The target was a bacterial GntR family transcriptional regulator.

Target sequence: MWEFNNEKPVYVQIMDEIKARIISGAYQAGQRIPSVRELAEEARVNPNTMQKALYETERQGLIFSMRTSGKYITNDENIISELKSDTAKTESEIFINKMIKLGFTKDEILTIISDTVHNM

Starting minibinder sequence: SEEEADEAQEGDSEDQRAVRQQLRILRRFLRRARRGEPSVEKVRKQVEFFRAFLAMARALGDPSLAPLIEKLQRLLKELEAVLERMEQ

A model of the two together, with the target as the first chain:
């Protein structure tokens, strides 16, 4: 499901969604992904915007292209592992900063996280 | 050297870039596999991927890919040998 807001360029949000699909496993390593046209129709975006997002995602090494076969998710486990790690770090920093602004100490945050994980 | 041949080159086609990238990935993975770092399941999935990729690359019929395809085939045979030993 594609959801866009006005806080970032649409092509950046497309890249974020592709990354989320890779991390969640909705896009598997080595998987062929839908064409630019199919993705643009699915996301209801201009094909040029989708092309820009896929180009930038490819520059980051997350996808690769074969001229007559299409586009594929990388099978480089180092790149996928790094994506997961960087994303987890970013989300953790965002969460921790919000908790600090609410007045929780670092020790309280650690306790809350530990308890939350155990009760899930 | 083989490592130099794996580096991106100015003027490479899109397909040449993809095959060179796959060569770098396979060479790196093979080193880890020889050290026993990935699970047998991960090695099996990589072998399956590279077999399919190689078949697709050959089907393109592009003579400029032939030297790269031959290198990829040699490395894939080495990885298959590792997998065979792991599955004994």
């Amino acid at each position: 499901m594609w959801e866009f807001n006005n806080e970032k360029p649409v092509y950046v949000q497309i890249m974020d969604e592709i990354k989320a699909r890779i991390i969640s496993g909705a896009y598997q390593a080595g998987q062929r992904i839908p064409s630019v046209r199919e993705l643009a129709e699915e996301a209801r975006v201009n094909p040029n915007t989708m092309q820009k997002a896929l180009y930038e995602t490819e520059r980051q090494g997350l996808i690769f292209s074969m001229r007559t076969s299409g586009k594929y998710i990388t099978n480089d486990e180092n790149i996928i592992s790094e994506l997961k790690s960087d994303t987890a770090k970013t989300e953790s920093e965002i969460f921790i900063n919000k908790m600090i602004k609410l007045g929780f100490t670092k020790d309280e945050i650690l306790t809350i996280i530990s308890d939350t994980v155990h009760n899930m | 050297s083989e490592e130099e041949a794996d580096e991106a080159q100015e003027g490479d086609s899109e397909d040449q870039r993809a095959v060179r990238q796959q060569l770098r990935i396979l060479r790196r993975f093979l080193r880890r596999a020889r050290r026993g770092e990935p699970s047998v399941e991960k090695v099996r999935k990589q072998v399956e991927f590279f077999r399919a990729f190689l078949a697709m690359a050959r089907a393109l019929g592009d003579p400029s890919l032939a030297p790269l395809i031959e290198k990829l085939q040699r490395l894939l045979k080495e990885l298959e040998a590792v997998l065979e030993r792991m599955e004994q």

All structures and binding outcomes were computed from models of the complex, and none was measured.

## Variant 1: Q21→E

The edit Q21→E, in binder helix 2, left the predicted likelihood of binding about the same. The glutamine had only grazed target F64, while the glutamate lay near the like-charged target D76. Any repulsion apparently cost little, and the starting design remained the running best.

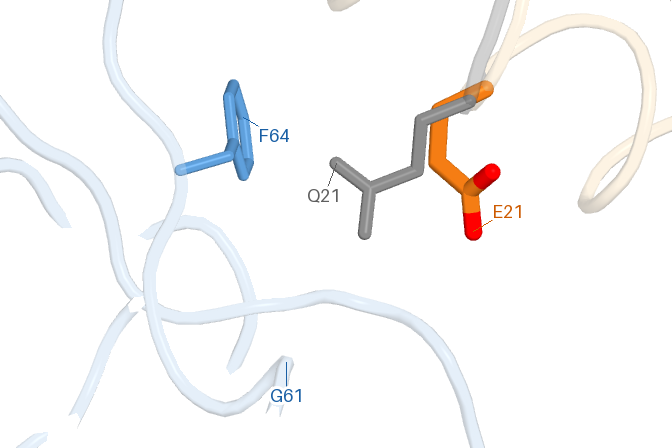
Q21→E beside target G61 and F64, with the old side chain in gray, the new one in orange and target residues in blue. Here and below, any dashes link polar atoms that lie close in one sampled model; the text follows the consensus of the predictions, so the two can differ.

## Variant 2: M56→Q

With M56→Q in helix 3, the design was less likely to bind, by the model, and the edit was dropped. Methionine had rested against target M66 and S69; glutamine instead hydrogen-bonded to target Y72. The polar contact probably did not repay the lost packing.

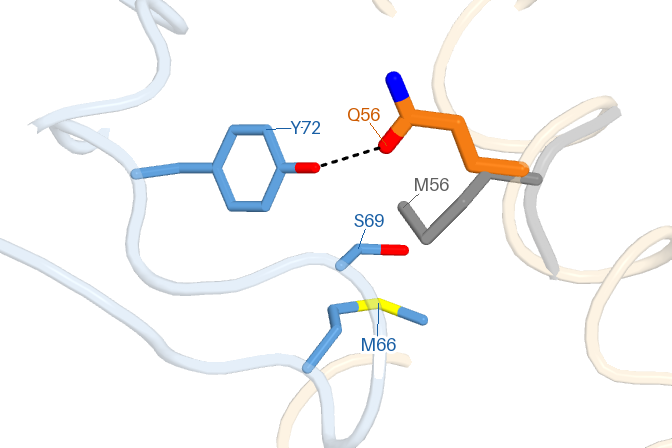
M56→Q with target M66, S69 and Y72.

## Variant 3: D15→Q

D15→Q, in helix 2, made no clear difference to predicted binding and was not kept. Glutamine preserved the packing against target M66 and R67 and the hydrogen bond to the R67 backbone, but lost the salt bridge to that arginine. Binder D62 paired with it instead, possibly compensating, while binder A18 lost its packing against target M66.

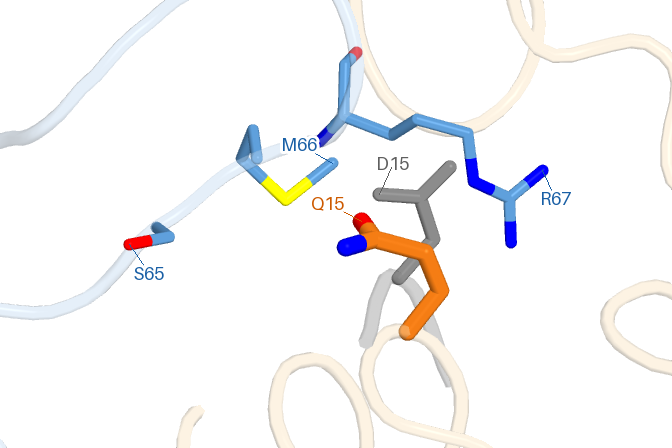
D15→Q with target S65, M66 and R67.

## Variant 4: R32→W

The model rated R32→W, in helix 2, about as likely to bind as the running best, which stood. The salt bridge to target E77 gave way to a glancing contact, and packing was lost between binder F29 and target E77 and between binder M56 and target S69. The contacts did not explain why these losses were tolerated.

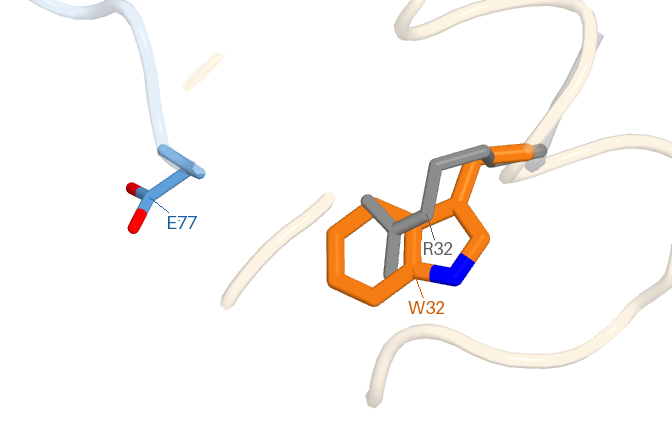
R32→W with target E77.

## Variant 5: F29→H

F29→H, in helix 2, made binding less likely in the model and was discarded. Histidine still lay against target E77 and added a hydrogen bond to the backbone of target N75. However, binder Q46 lost its bonds to both the backbone and side chain of N75, suggesting that the new polar group competed with a more useful partner.

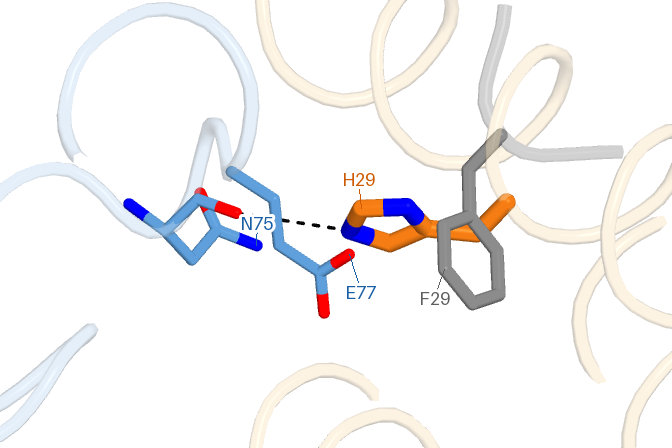
F29→H with target N75 and E77.

## Variant 6: Q22→N and F29→R

Together, the helix 2 edits Q22→N and F29→R gave a design predicted to be far less likely to bind, and neither was kept. The shorter asparagine lost the hydrogen bond to target N75 and only brushed target F64. Arginine, like histidine before it, stayed against target E77 and bonded to the N75 backbone while binder Q46 lost its bonds there.

Binder A18 and L60 gained packing against target F64 and M66, respectively, and binder D15 lost it against M66. Disruption around target N75 was a plausible cause of the decline, although neither edit was tested alone.

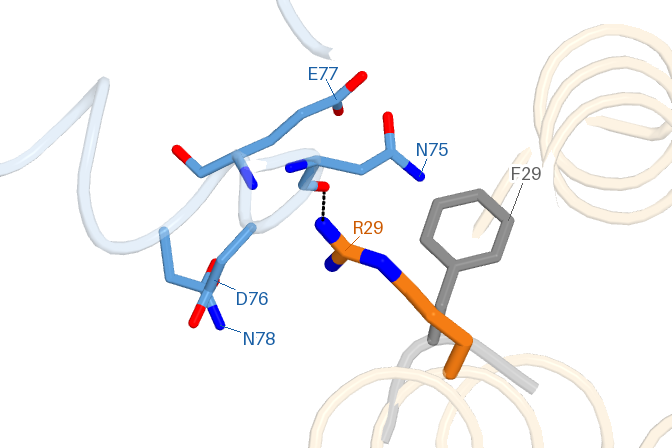
F29→R with target N75, D76, E77 and N78.

## Variant 7: Q22→Y

By the model, Q22→Y in helix 2 left the design far less likely to bind, so glutamine stayed. It had hydrogen-bonded to target N75, whereas the tyrosine variant could not be placed reliably. Both substitutions tried so far were consistent with a need for glutamine's particular reach and polarity.

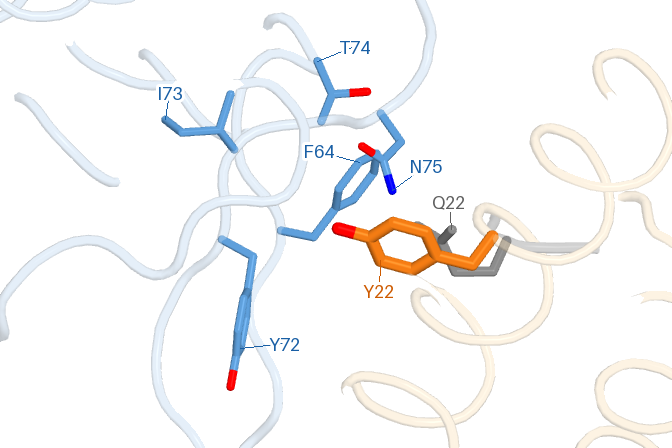
Q22→Y with target F64, Y72, I73, T74 and N75.

## Variant 8: Q9→E and E14→I

Combining Q9→E in a loop with E14→I in helix 2 made the design more likely to bind, by the model, and it became the running best. Position 9 had no stable target contact before or after. Binder E14 had lain against target R67 but also near the like-charged target E58; isoleucine instead met target S65. Relief of that repulsion may have helped, but the two edits were not separated.

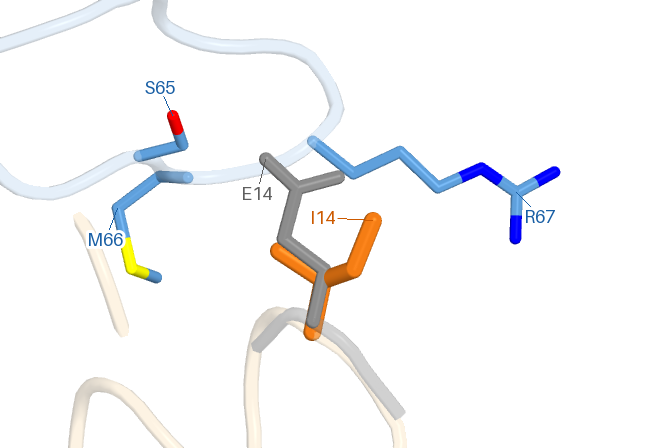
E14→I with target S65, M66 and R67.

## Variant 9: F29→H and M56→L

Binding was predicted to be far less likely with F29→H in helix 2 and M56→L in helix 3, and both were dropped. Histidine stayed against target E77, while the branched leucine contacted target S69 and Y72 but no longer M66.

Binder Q46 again lost its bonds to target N75, and binder F49 lost its packing against target F64. These losses seemingly outweighed salt bridges gained from binder D15 to target R67 and from binder K42 to target E77. Leucine's own share remained uncertain.

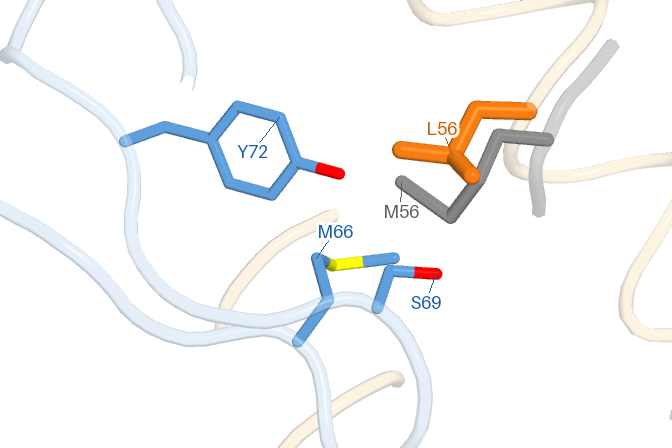
M56→L with target M66, S69 and Y72.

## Variant 10: I14→V and F53→M

Pairing I14→V in helix 2 with F53→M in helix 3 made binding much less likely in the model, and the running best was unchanged. The smaller valine only skimmed target S65 and R67, and methionine kept the phenylalanine's contact with target M66 but not with F64.

Binder D15 traded packing against target M66 for a salt bridge to R67, and binder Q22 settled against target F64. Loss of the aromatic pairing, looser packing at position 14, or both could have been responsible.

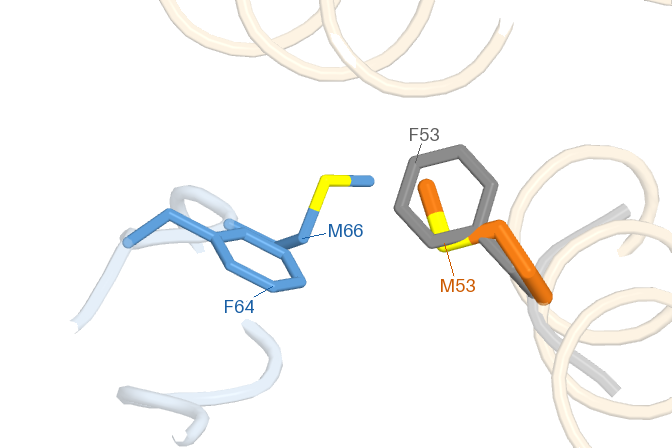
F53→M with target F64 and M66.

## Variant 11: A18→G

The variant carrying A18→G in helix 2 was far less likely to bind, by the model, and was set aside. Alanine had lightly touched target F64, S65 and M66; glycine grazed only M66, and binder Q22 gained packing against target F64. These small shifts hardly explained the outcome, but glycine's flexibility may have destabilized the helix.

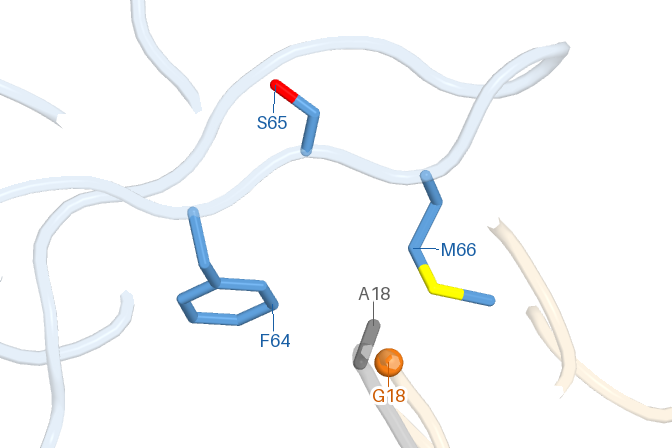
A18→G with target F64, S65 and M66.

## Variant 12: Q22→E and I25→L

With Q22→E and I25→L, both in helix 2, the model found binding far less likely, and neither was carried forward. Glutamine had bonded to target N75 and isoleucine had packed beside it at target D76, but no dependable arrangement emerged for the variant. Glutamate lacks glutamine's hydrogen-bond donor and would add charge near an acidic patch, although leucine's different shape could also have contributed.

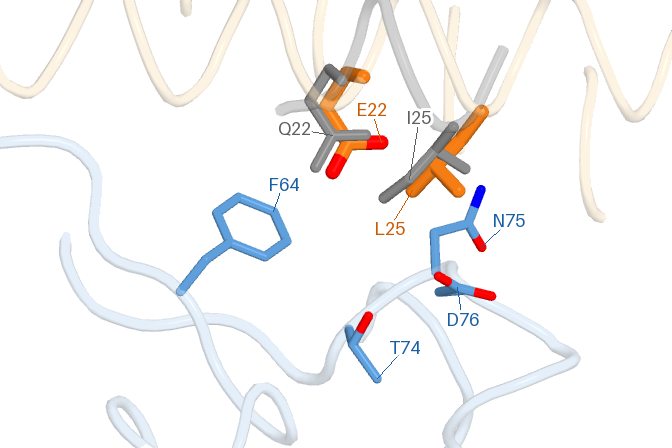
Q22→E and I25→L with target F64, T74, N75 and D76.

## Variant 13: E4→D

E4→D, in helix 1, was essentially neutral for predicted binding and was not retained. Neither acid made a lasting target contact, consistent with a position outside the interface. Binder A18 gained packing against target M66 without evident benefit.

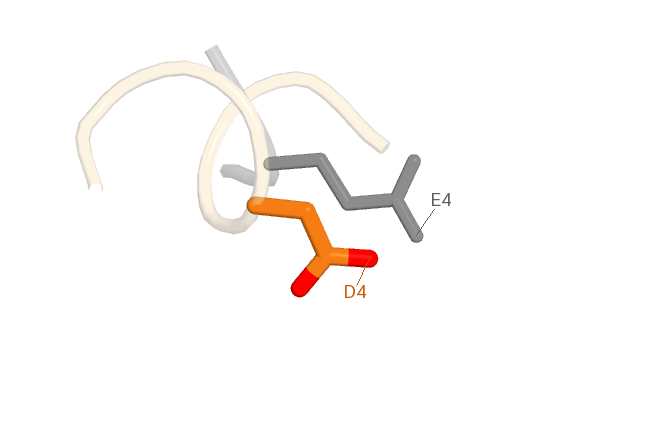
E4→D, with no target residue close enough to be drawn.

## Variant 14: I25→K

After I25→K in helix 2, the design was far less likely to bind according to the model, and isoleucine was kept. It had packed against target D76, and although lysine might have paired with that acid, the variant had no reliable placement. The position may depend more on isoleucine's compact, branched shape than on complementary charge.

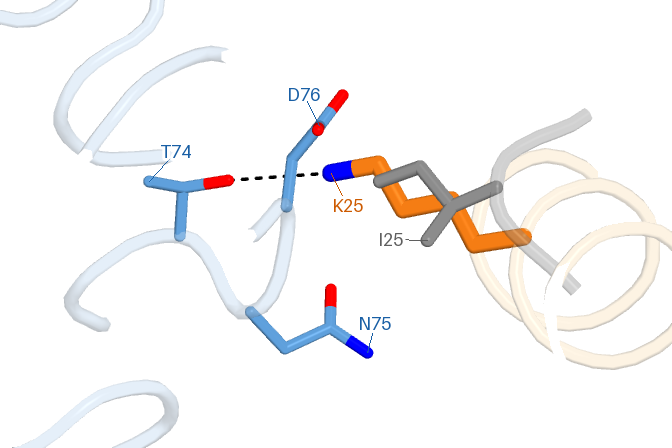
I25→K with target T74, N75 and D76.

## Variant 15: Q46→F and F49→V

The helix 3 edits Q46→F and F49→V left the design about as likely to bind, by the model, and were not adopted. Position 46 exchanged its hydrogen bonds to target N75 for packing against target D76 and E77. Position 49 kept target N75 but moved from G30 and F64 to A29.

Binder I14, Q22 and K45 gained packing against target R67, F64 and E77, respectively. Binder R32 lost its salt bridge to target E77, and binder M56 its packing against target S69. The new packing appeared to offset the losses.

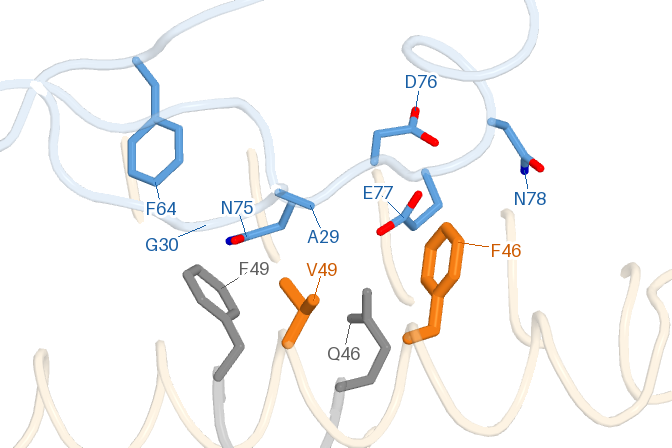
Q46→F and F49→V with target A29, G30, F64 and N75 through N78.

## Variant 16: L60→A

L60→A, in helix 3, made binding more likely in the model and was carried into the running best. Leucine had made only marginal contact with target M66, T68 and S69, and alanine made no stable contact. No new interaction explained the gain, though trimming a poorly engaged side chain may have eased the fit.

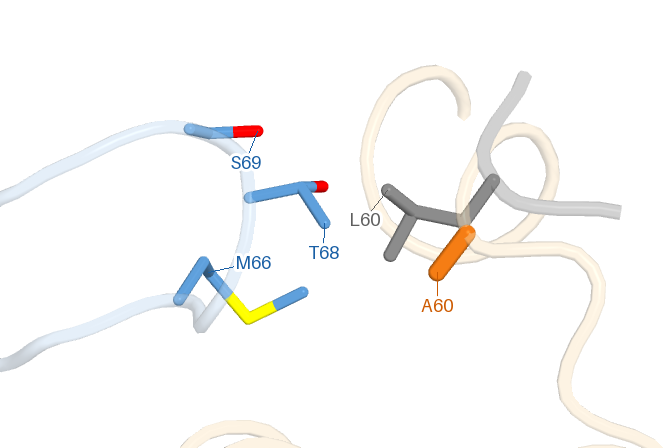
L60→A with target M66, T68 and S69.

## Variant 17: D15→Y and R32→E

The model judged a design with D15→Y and R32→E, both in helix 2, far less likely to bind, and both edits were discarded. Aspartate had contacted target M66 and the R67 backbone, and arginine had formed a salt bridge with target E77; the new contacts could not be assigned with confidence. Each position had tolerated an uncharged replacement, so tyrosine's bulk or repulsion between binder E32 and target E77 were possible causes.

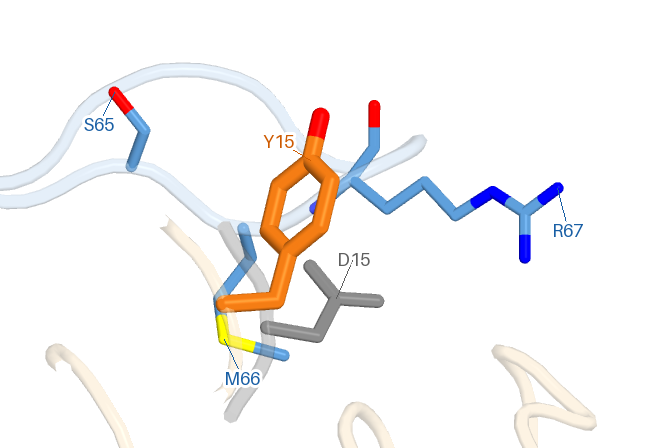
D15→Y with target S65, M66 and R67.

## Final design

The overall best was variant 16, carrying Q9→E, E14→I and L60→A. By the model, it was far more likely to bind than the starting design, and its interface was predicted with confidence.

Final sequence: SEEEADEAEEGDSIDQRAVRQQLRILRRFLRRARRGEPSVEKVRKQVEFFRAFLAMARAAGDPSLAPLIEKLQRLLKELEAVLERMEQ

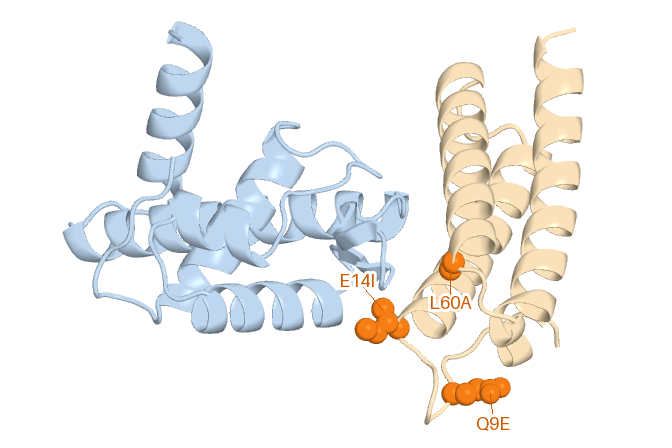
The final complex, with the target in pale blue, the binder in pale orange and side chains that differ from the start as orange spheres.

## What the predictions favored

The predictions favored nonpolar cover for target F64 and M66, supplied by aromatic binder F49 and F53 and flexible M56. Nearby, they favored isoleucine at binder position 14, aspartate or glutamine at 15 to bond to the target R67 backbone, and alanine at 18 and 60. Target N75 was held by binder Q22 and Q46, although phenylalanine at 46 with valine at 49 was a comparable alternative. The acidic target D76 and E77 were met by packing from binder I25 and F29 and salt bridges from binder R28 and R32, the last being replaceable by tryptophan.

Binder changes to avoid were replacements of Q22 or I25, polar groups at 29 that could compete for target N75, glutamine at 56 and glycine at 18. Paired edits also argued, less directly, against losing the ring at 53 and against placing acids near target E58 or E77.